A helical protein surface that mixes small nonpolar side chains with amides and charges poses a double problem: a binder must cover the greasy parts while supplying partners for the polar groups it takes out of water. The target here, a CdiI immunity protein domain-containing protein from Enterobacteriaceae, offers such a surface to a nanobody. All complexes described are computer models, and the binding outcomes are predictions drawn from them rather than measurements.

Target sequence: MINKFLDHLMAAYFNQDYDLFGETIEEVMEEYLKCEGPEHAKGLIEDCNNFINRNEDVELEFLNLYRFDFDPSLWGITAKQFLTMISAQACRYLDAEK

Starting nanobody: QVQLVETGGGLVQPGGSLKLSCAASGSTSSIVEMGWYRQAPGKQRELVATMLEDIGTISEDSVKGRFTISRDNAKNTVYLQMNSLKPEDTAVYYCNAVTLRGSFESYWGQGTQVTVSS

Numbering runs sequentially along each chain, without an antibody scheme. At the outset, the binder's Glu33, Tyr37 and Asn96 gather around the target's Arg92. Binder Leu52 in CDR2 rests against target Gln81, Thr84 and Met85, while binder Phe104 in CDR3 covers target Ile45, Asn49, Ser87 and Cys91. Each trial modifies the best design so far and is compared with it.

The first trial, L52Y+S59Q, gives lower predicted affinity. In CDR2, Leu52 had covered the target's Gln81, Thr84 and Met85, and Ser59 had only grazed its Glu26. The variant cannot be placed reliably, so neither substitution can be singled out.

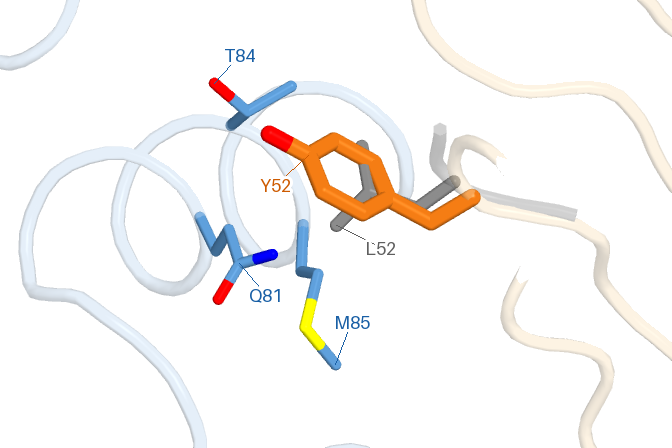
L52Y is shown beside Gln81, Thr84 and Met85, with the old side chain gray, the new one orange and target residues blue. Throughout, dashed lines are the polar contacts of just the one model drawn; the discussion ignores those that don't recur across predictions.

With L52F alone, predicted affinity is again lower. Phenylalanine lacks the hydroxyl of tyrosine, yet it too yields no dependable binding mode. In this background, an aromatic ring seems a poor replacement for leucine.

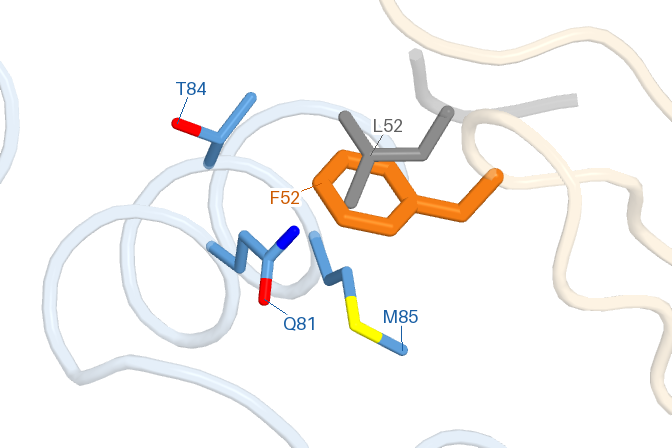
L52F is shown with target Gln81, Thr84 and Met85.

I55W also lowers predicted affinity. Ile55 of CDR2 had made only glancing contact with the target's Ile77 and Gln81. The large indole may be hard to accommodate, but the model is too uncertain to show why.

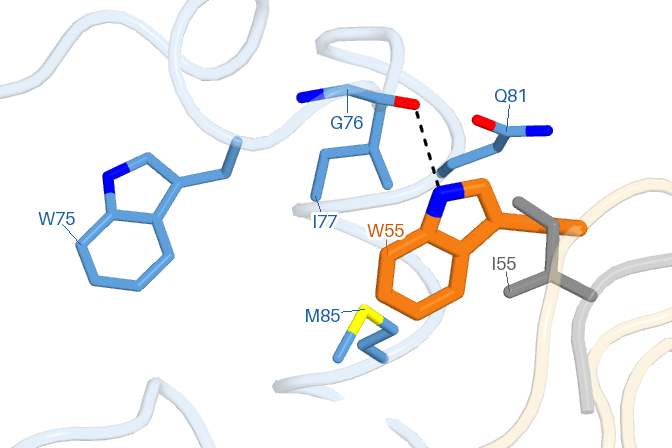
I55W is shown near target Trp75, Gly76, Ile77, Gln81 and Met85.

For L100R, predicted affinity is far higher. Leu100 in CDR3 had scarcely reached the target's Asn49, whereas arginine hydrogen-bonds to Asn49 and Asn53 and lies against Ile52. Its guanidinium can donate to amide oxygens while its methylene chain offers nonpolar surface, a match that probably explains the gain. Arg100 is carried forward.

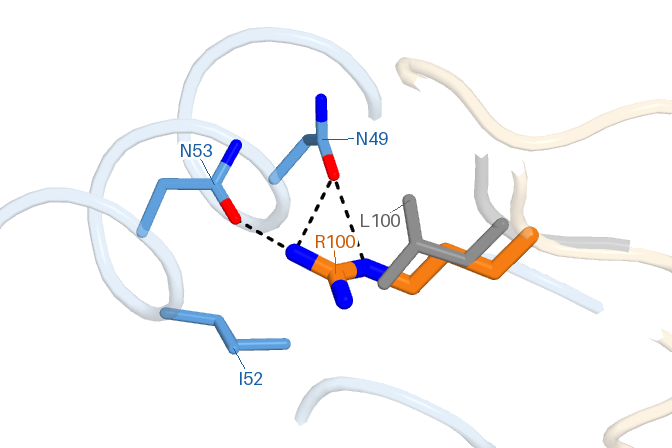
L100R is shown with target Asn49, Ile52 and Asn53.

E33D+R100Y leaves predicted affinity far lower, with no trustworthy placement. Glu33 in CDR1 had touched the target's Ala88 and formed a salt bridge with its Arg92. Aspartate keeps the charge but shortens the reach, and tyrosine cannot reproduce the donor array of Arg100. Either could be responsible.

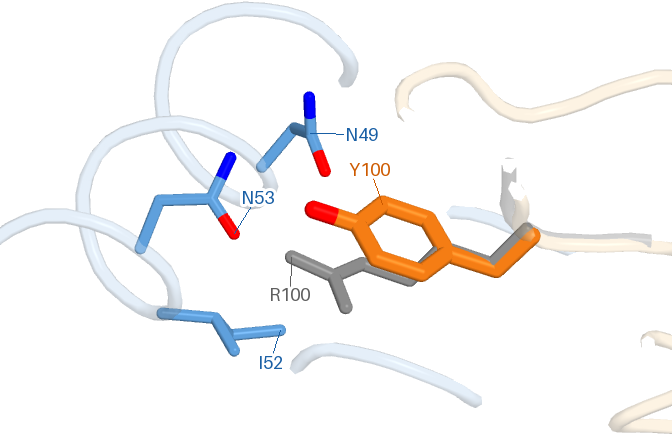
R100Y, laid onto the earlier design's pose, is shown with target Asn49, Ile52 and Asn53.

Predicted affinity is far lower for N96W+F104T as well. Asn96 in CDR3 had hydrogen-bonded to the target's Arg92, and Phe104 had spanned the patch around its Ile45 and Cys91. The new arrangement is uncertain, but tryptophan may crowd the first site and threonine underfill the second.

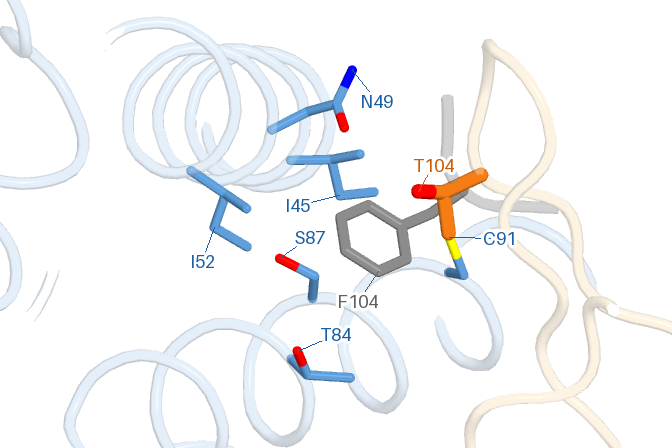
F104T, laid onto the earlier design's pose, is shown with target Ile45, Asn49, Ile52, Thr84, Ser87 and Cys91.

V32I+N96L+V98F likewise brings a large drop in predicted affinity and an unsettled model. Val32 in CDR1 had met the target's Thr84, and Val98 in CDR3 its Ala88 and Arg92. Both grow, perhaps beyond the available space, while Leu96 lacks the amide that bonded to Arg92.

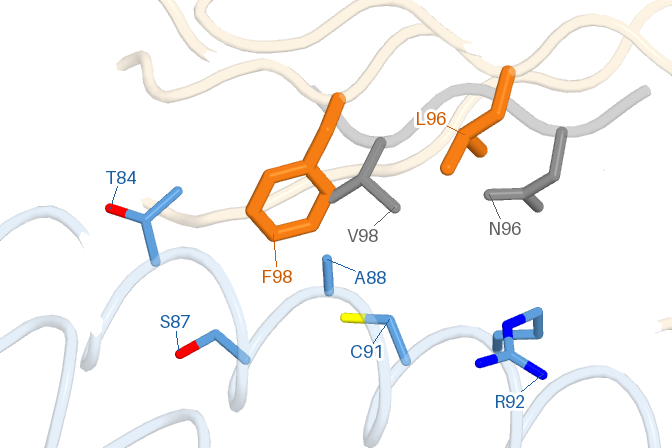
V98F and N96L are shown near target Thr84, Ser87, Ala88, Cys91 and Arg92.

Under G35T+G102K+S106I, predicted affinity is much lower. Binder position 35 remains marginal to the target's Arg92, and Lys102 retains the backbone hydrogen bond to target Asn49. In CDR3, Ile106 touches target Cys91, Arg92 and Asp95 but forfeits serine's hydrogen bond to Asp95. Elsewhere, binder Glu33 leaves target Ala88 and binder Glu53 leaves target Gln81, suggesting a disturbance that spreads beyond the substituted sites.

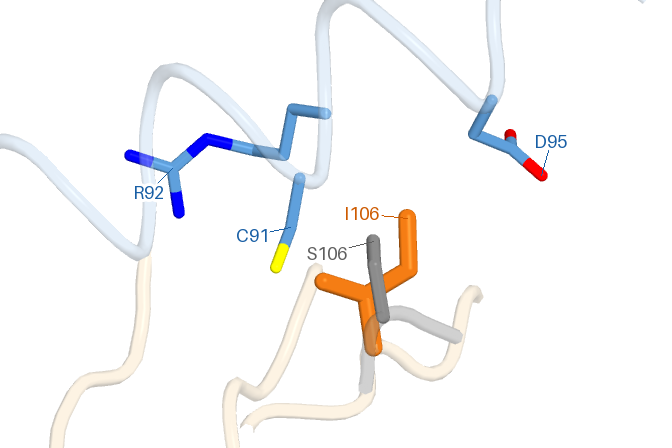
S106I is shown with target Cys91, Arg92 and Asp95.

The single substitution I55S sends predicted affinity far lower. In the Arg100 design, Ile55 rests on the target's Ile77, whereas serine finds no lasting partner. Neighbors shift too: binder Leu52 loses target Thr84, Glu33 loses Ala88, and Glu53 trades its hydrogen bond to Gln81 for a backbone one. Binder Ile58 gains target Met85, evidently without compensating. A suitably sized nonpolar group at 55 may help seat CDR2.

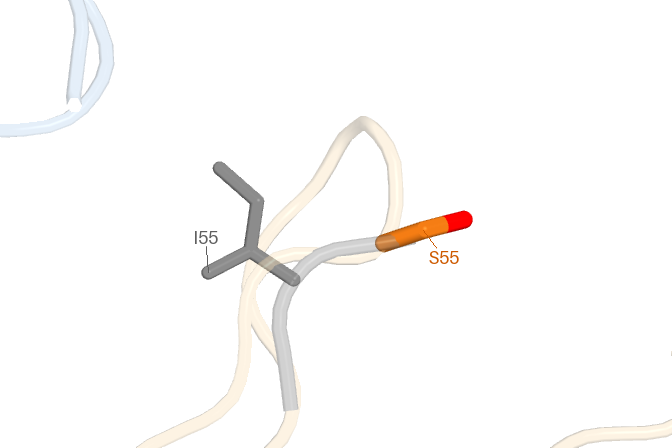
I55S is shown with the old binder laid onto the new pose, and no target residue is close enough to be drawn.

With L52F+S106M, predicted affinity is higher. Phe52 meets the target's Gln81, Thr84 and Met85, as leucine did. Met106 lies against target Cys91 and Asp95, giving up serine's hydrogen bond. Binder Thr50 gains contact with target Arg92, while the binder's Tyr37, Leu47 and Ile55 lose some packing. L52F alone had lowered predicted affinity, so either Arg100 makes the ring tolerable or Met106 offsets its cost; the contacts do not decide. Both substitutions are kept.

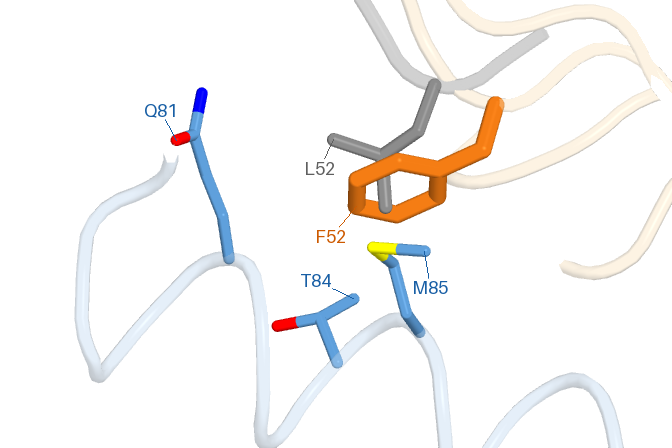
L52F is shown against target Gln81, Thr84 and Met85.

V32T+E33G+N96D results in far lower predicted affinity and no reliable complex. Threonine adds polarity where Val32 met the target's Thr84, and glycine removes the salt bridge from Glu33 to target Arg92. Asp96 offers a carboxylate where asparagine bonded to that arginine, but it does not rescue the combination.

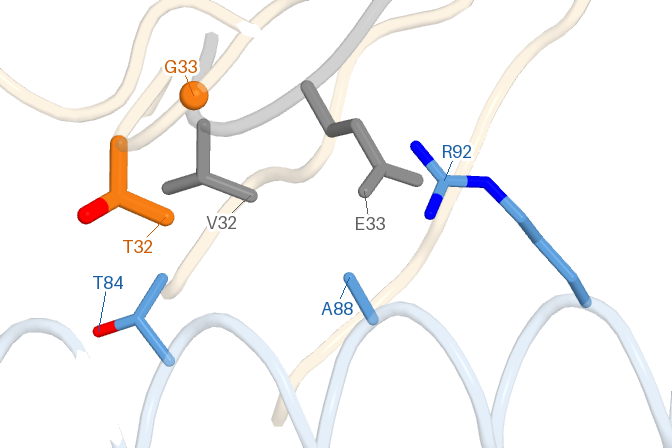
V32T and E33G are shown with target Thr84, Ala88 and Arg92.

For I55P+T57S, too, predicted affinity is far lower, and the placement is doubtful. In this background, Ile55 only brushes the target's Ile77 and Met85, and Thr57 its Glu26. Such faint contacts do not explain the loss, though proline could distort CDR2.

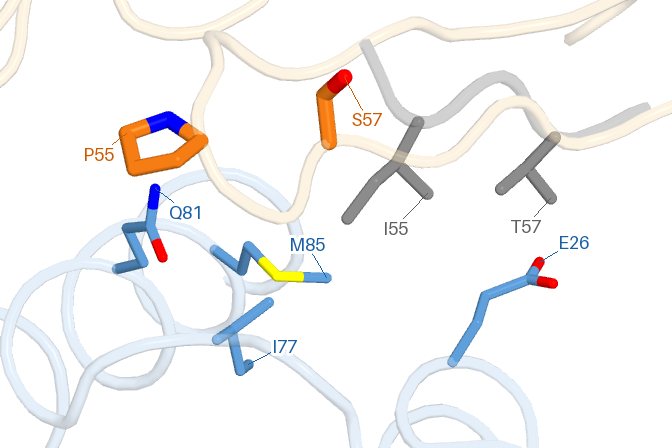
I55P and T57S, laid onto the earlier design's pose, are shown near target Glu26, Ile77, Gln81 and Met85.

F52L+R100L makes predicted affinity far lower and leaves the binding mode unresolved. Restoring both leucines removes the ring beside the target's Met85 and the side-chain hydrogen bonds to its Asn49 and Asn53. The result agrees with the earlier value of Arg100, and Met106 alone does not sustain the interface.

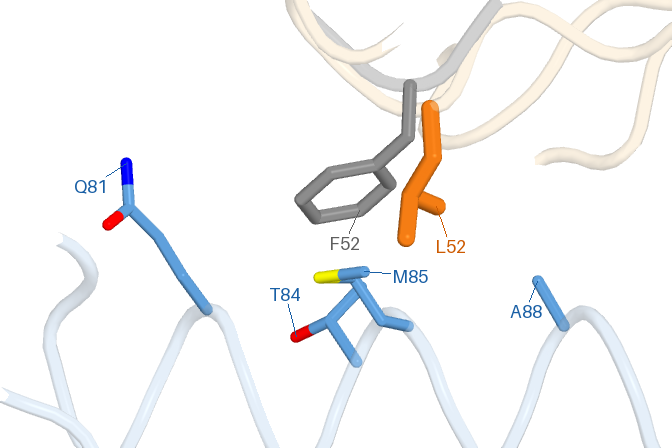
F52L, laid onto the earlier design's pose, is shown with target Gln81, Thr84, Met85 and Ala88.

I55F+T57R+G102D yields higher predicted affinity. Phe55 settles against the target's Ile77, and Arg57 forms a salt bridge with target Glu26, which threonine had hardly reached. Asp102 preserves the backbone hydrogen bond to target Asn49. Firmer nonpolar contact and charge pairing are plausible causes, although their shares cannot be separated. All three substitutions are retained.

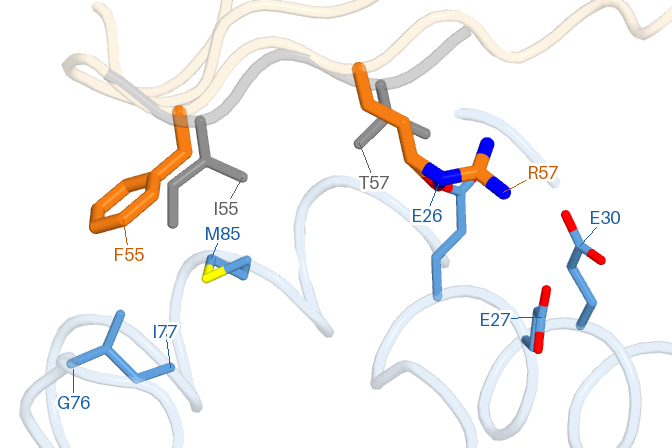
T57R and I55F are shown near target Glu26, Glu27, Glu30, Gly76, Ile77 and Met85.

With F52P+F55M+N96P, predicted affinity ends up far lower. Met55 still touches the target's Ile77 and adds Met85, but Pro52 keeps only a trace of contact with Met85, and Pro96 loses the hydrogen bond to target Arg92. Binder Glu53 and Val98 also lose packing against Gln81 and Arg92, respectively. The prolines are therefore the likelier cause.

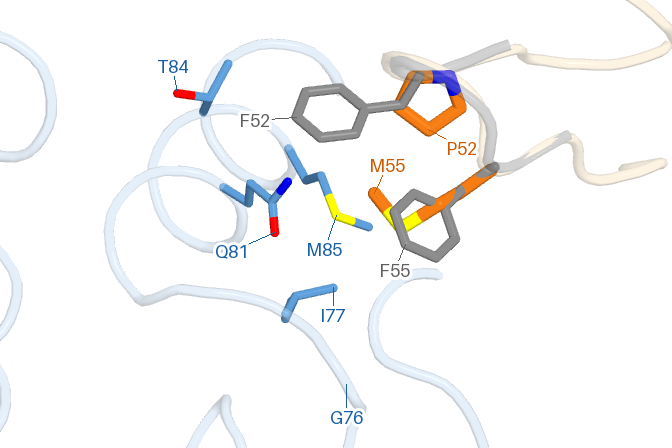
F55M and F52P are shown with target Gly76, Ile77, Gln81, Thr84 and Met85.

V98D+R100I+F104L produces far lower predicted affinity, without a credible binding mode. Aspartate puts charge where Val98 met the target's Ala88 and Arg92, isoleucine lacks the donors of Arg100, and leucine offers less surface than Phe104. Any of these changes could weaken the hold of CDR3.

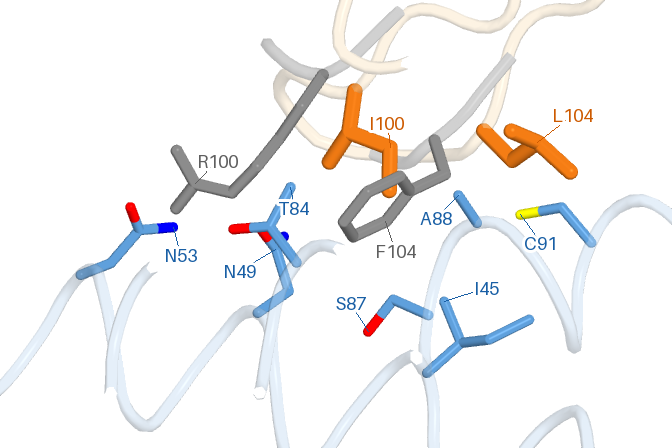
F104L and R100I, laid onto the earlier design's pose, are shown near target Ile45, Asn49, Asn53, Ser87 and Cys91.

The best design overall carries L52F+I55F+T57R+L100R+G102D+S106M. Its interface is modeled with confidence, and its predicted affinity is far higher than that of the starting nanobody.

Final sequence: QVQLVETGGGLVQPGGSLKLSCAASGSTSSIVEMGWYRQAPGKQRELVATMFEDFGRISEDSVKGRFTISRDNAKNTVYLQMNSLKPEDTAVYYCNAVTRRDSFEMYWGQGTQVTVSS

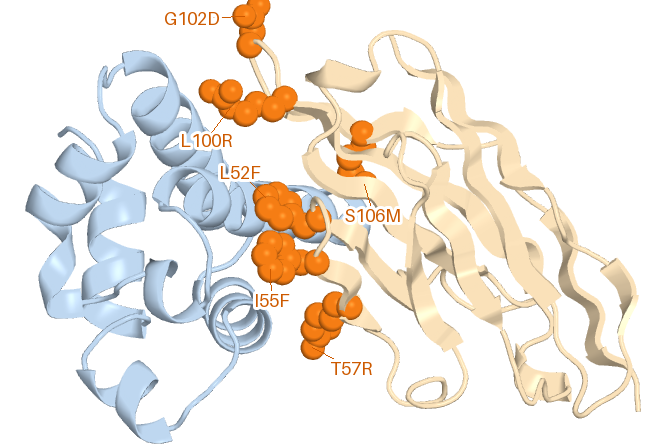
The final complex is shown with the target pale blue, the binder pale orange and side chains that differ from the start as orange spheres.

For this target, the predictions most clearly favor a long hydrogen-bond donor, arginine, at binder position 100, facing target Asn49, Ile52 and Asn53. They also favor a nonpolar side chain at 55 beside target Ile77, though neither tryptophan nor serine suits that site. Phe52 over target Met85, Arg57 opposite target Glu26 and Met106 along target Arg92 and Asp95 are supported only in combination, as is Asp102, which binds through its backbone.

The predictions further favor keeping the binder's Glu33 and Asn96 as polar partners for target Arg92, compact valines at 32 and 98, and the broad ring of Phe104 over target Ile45 and Cys91, although these positions were only changed alongside others. Variants that put proline in the contact loops, add bulk around the target's Ala88 and Arg92, or remove partners of its arginine and asparagines are the ones to avoid.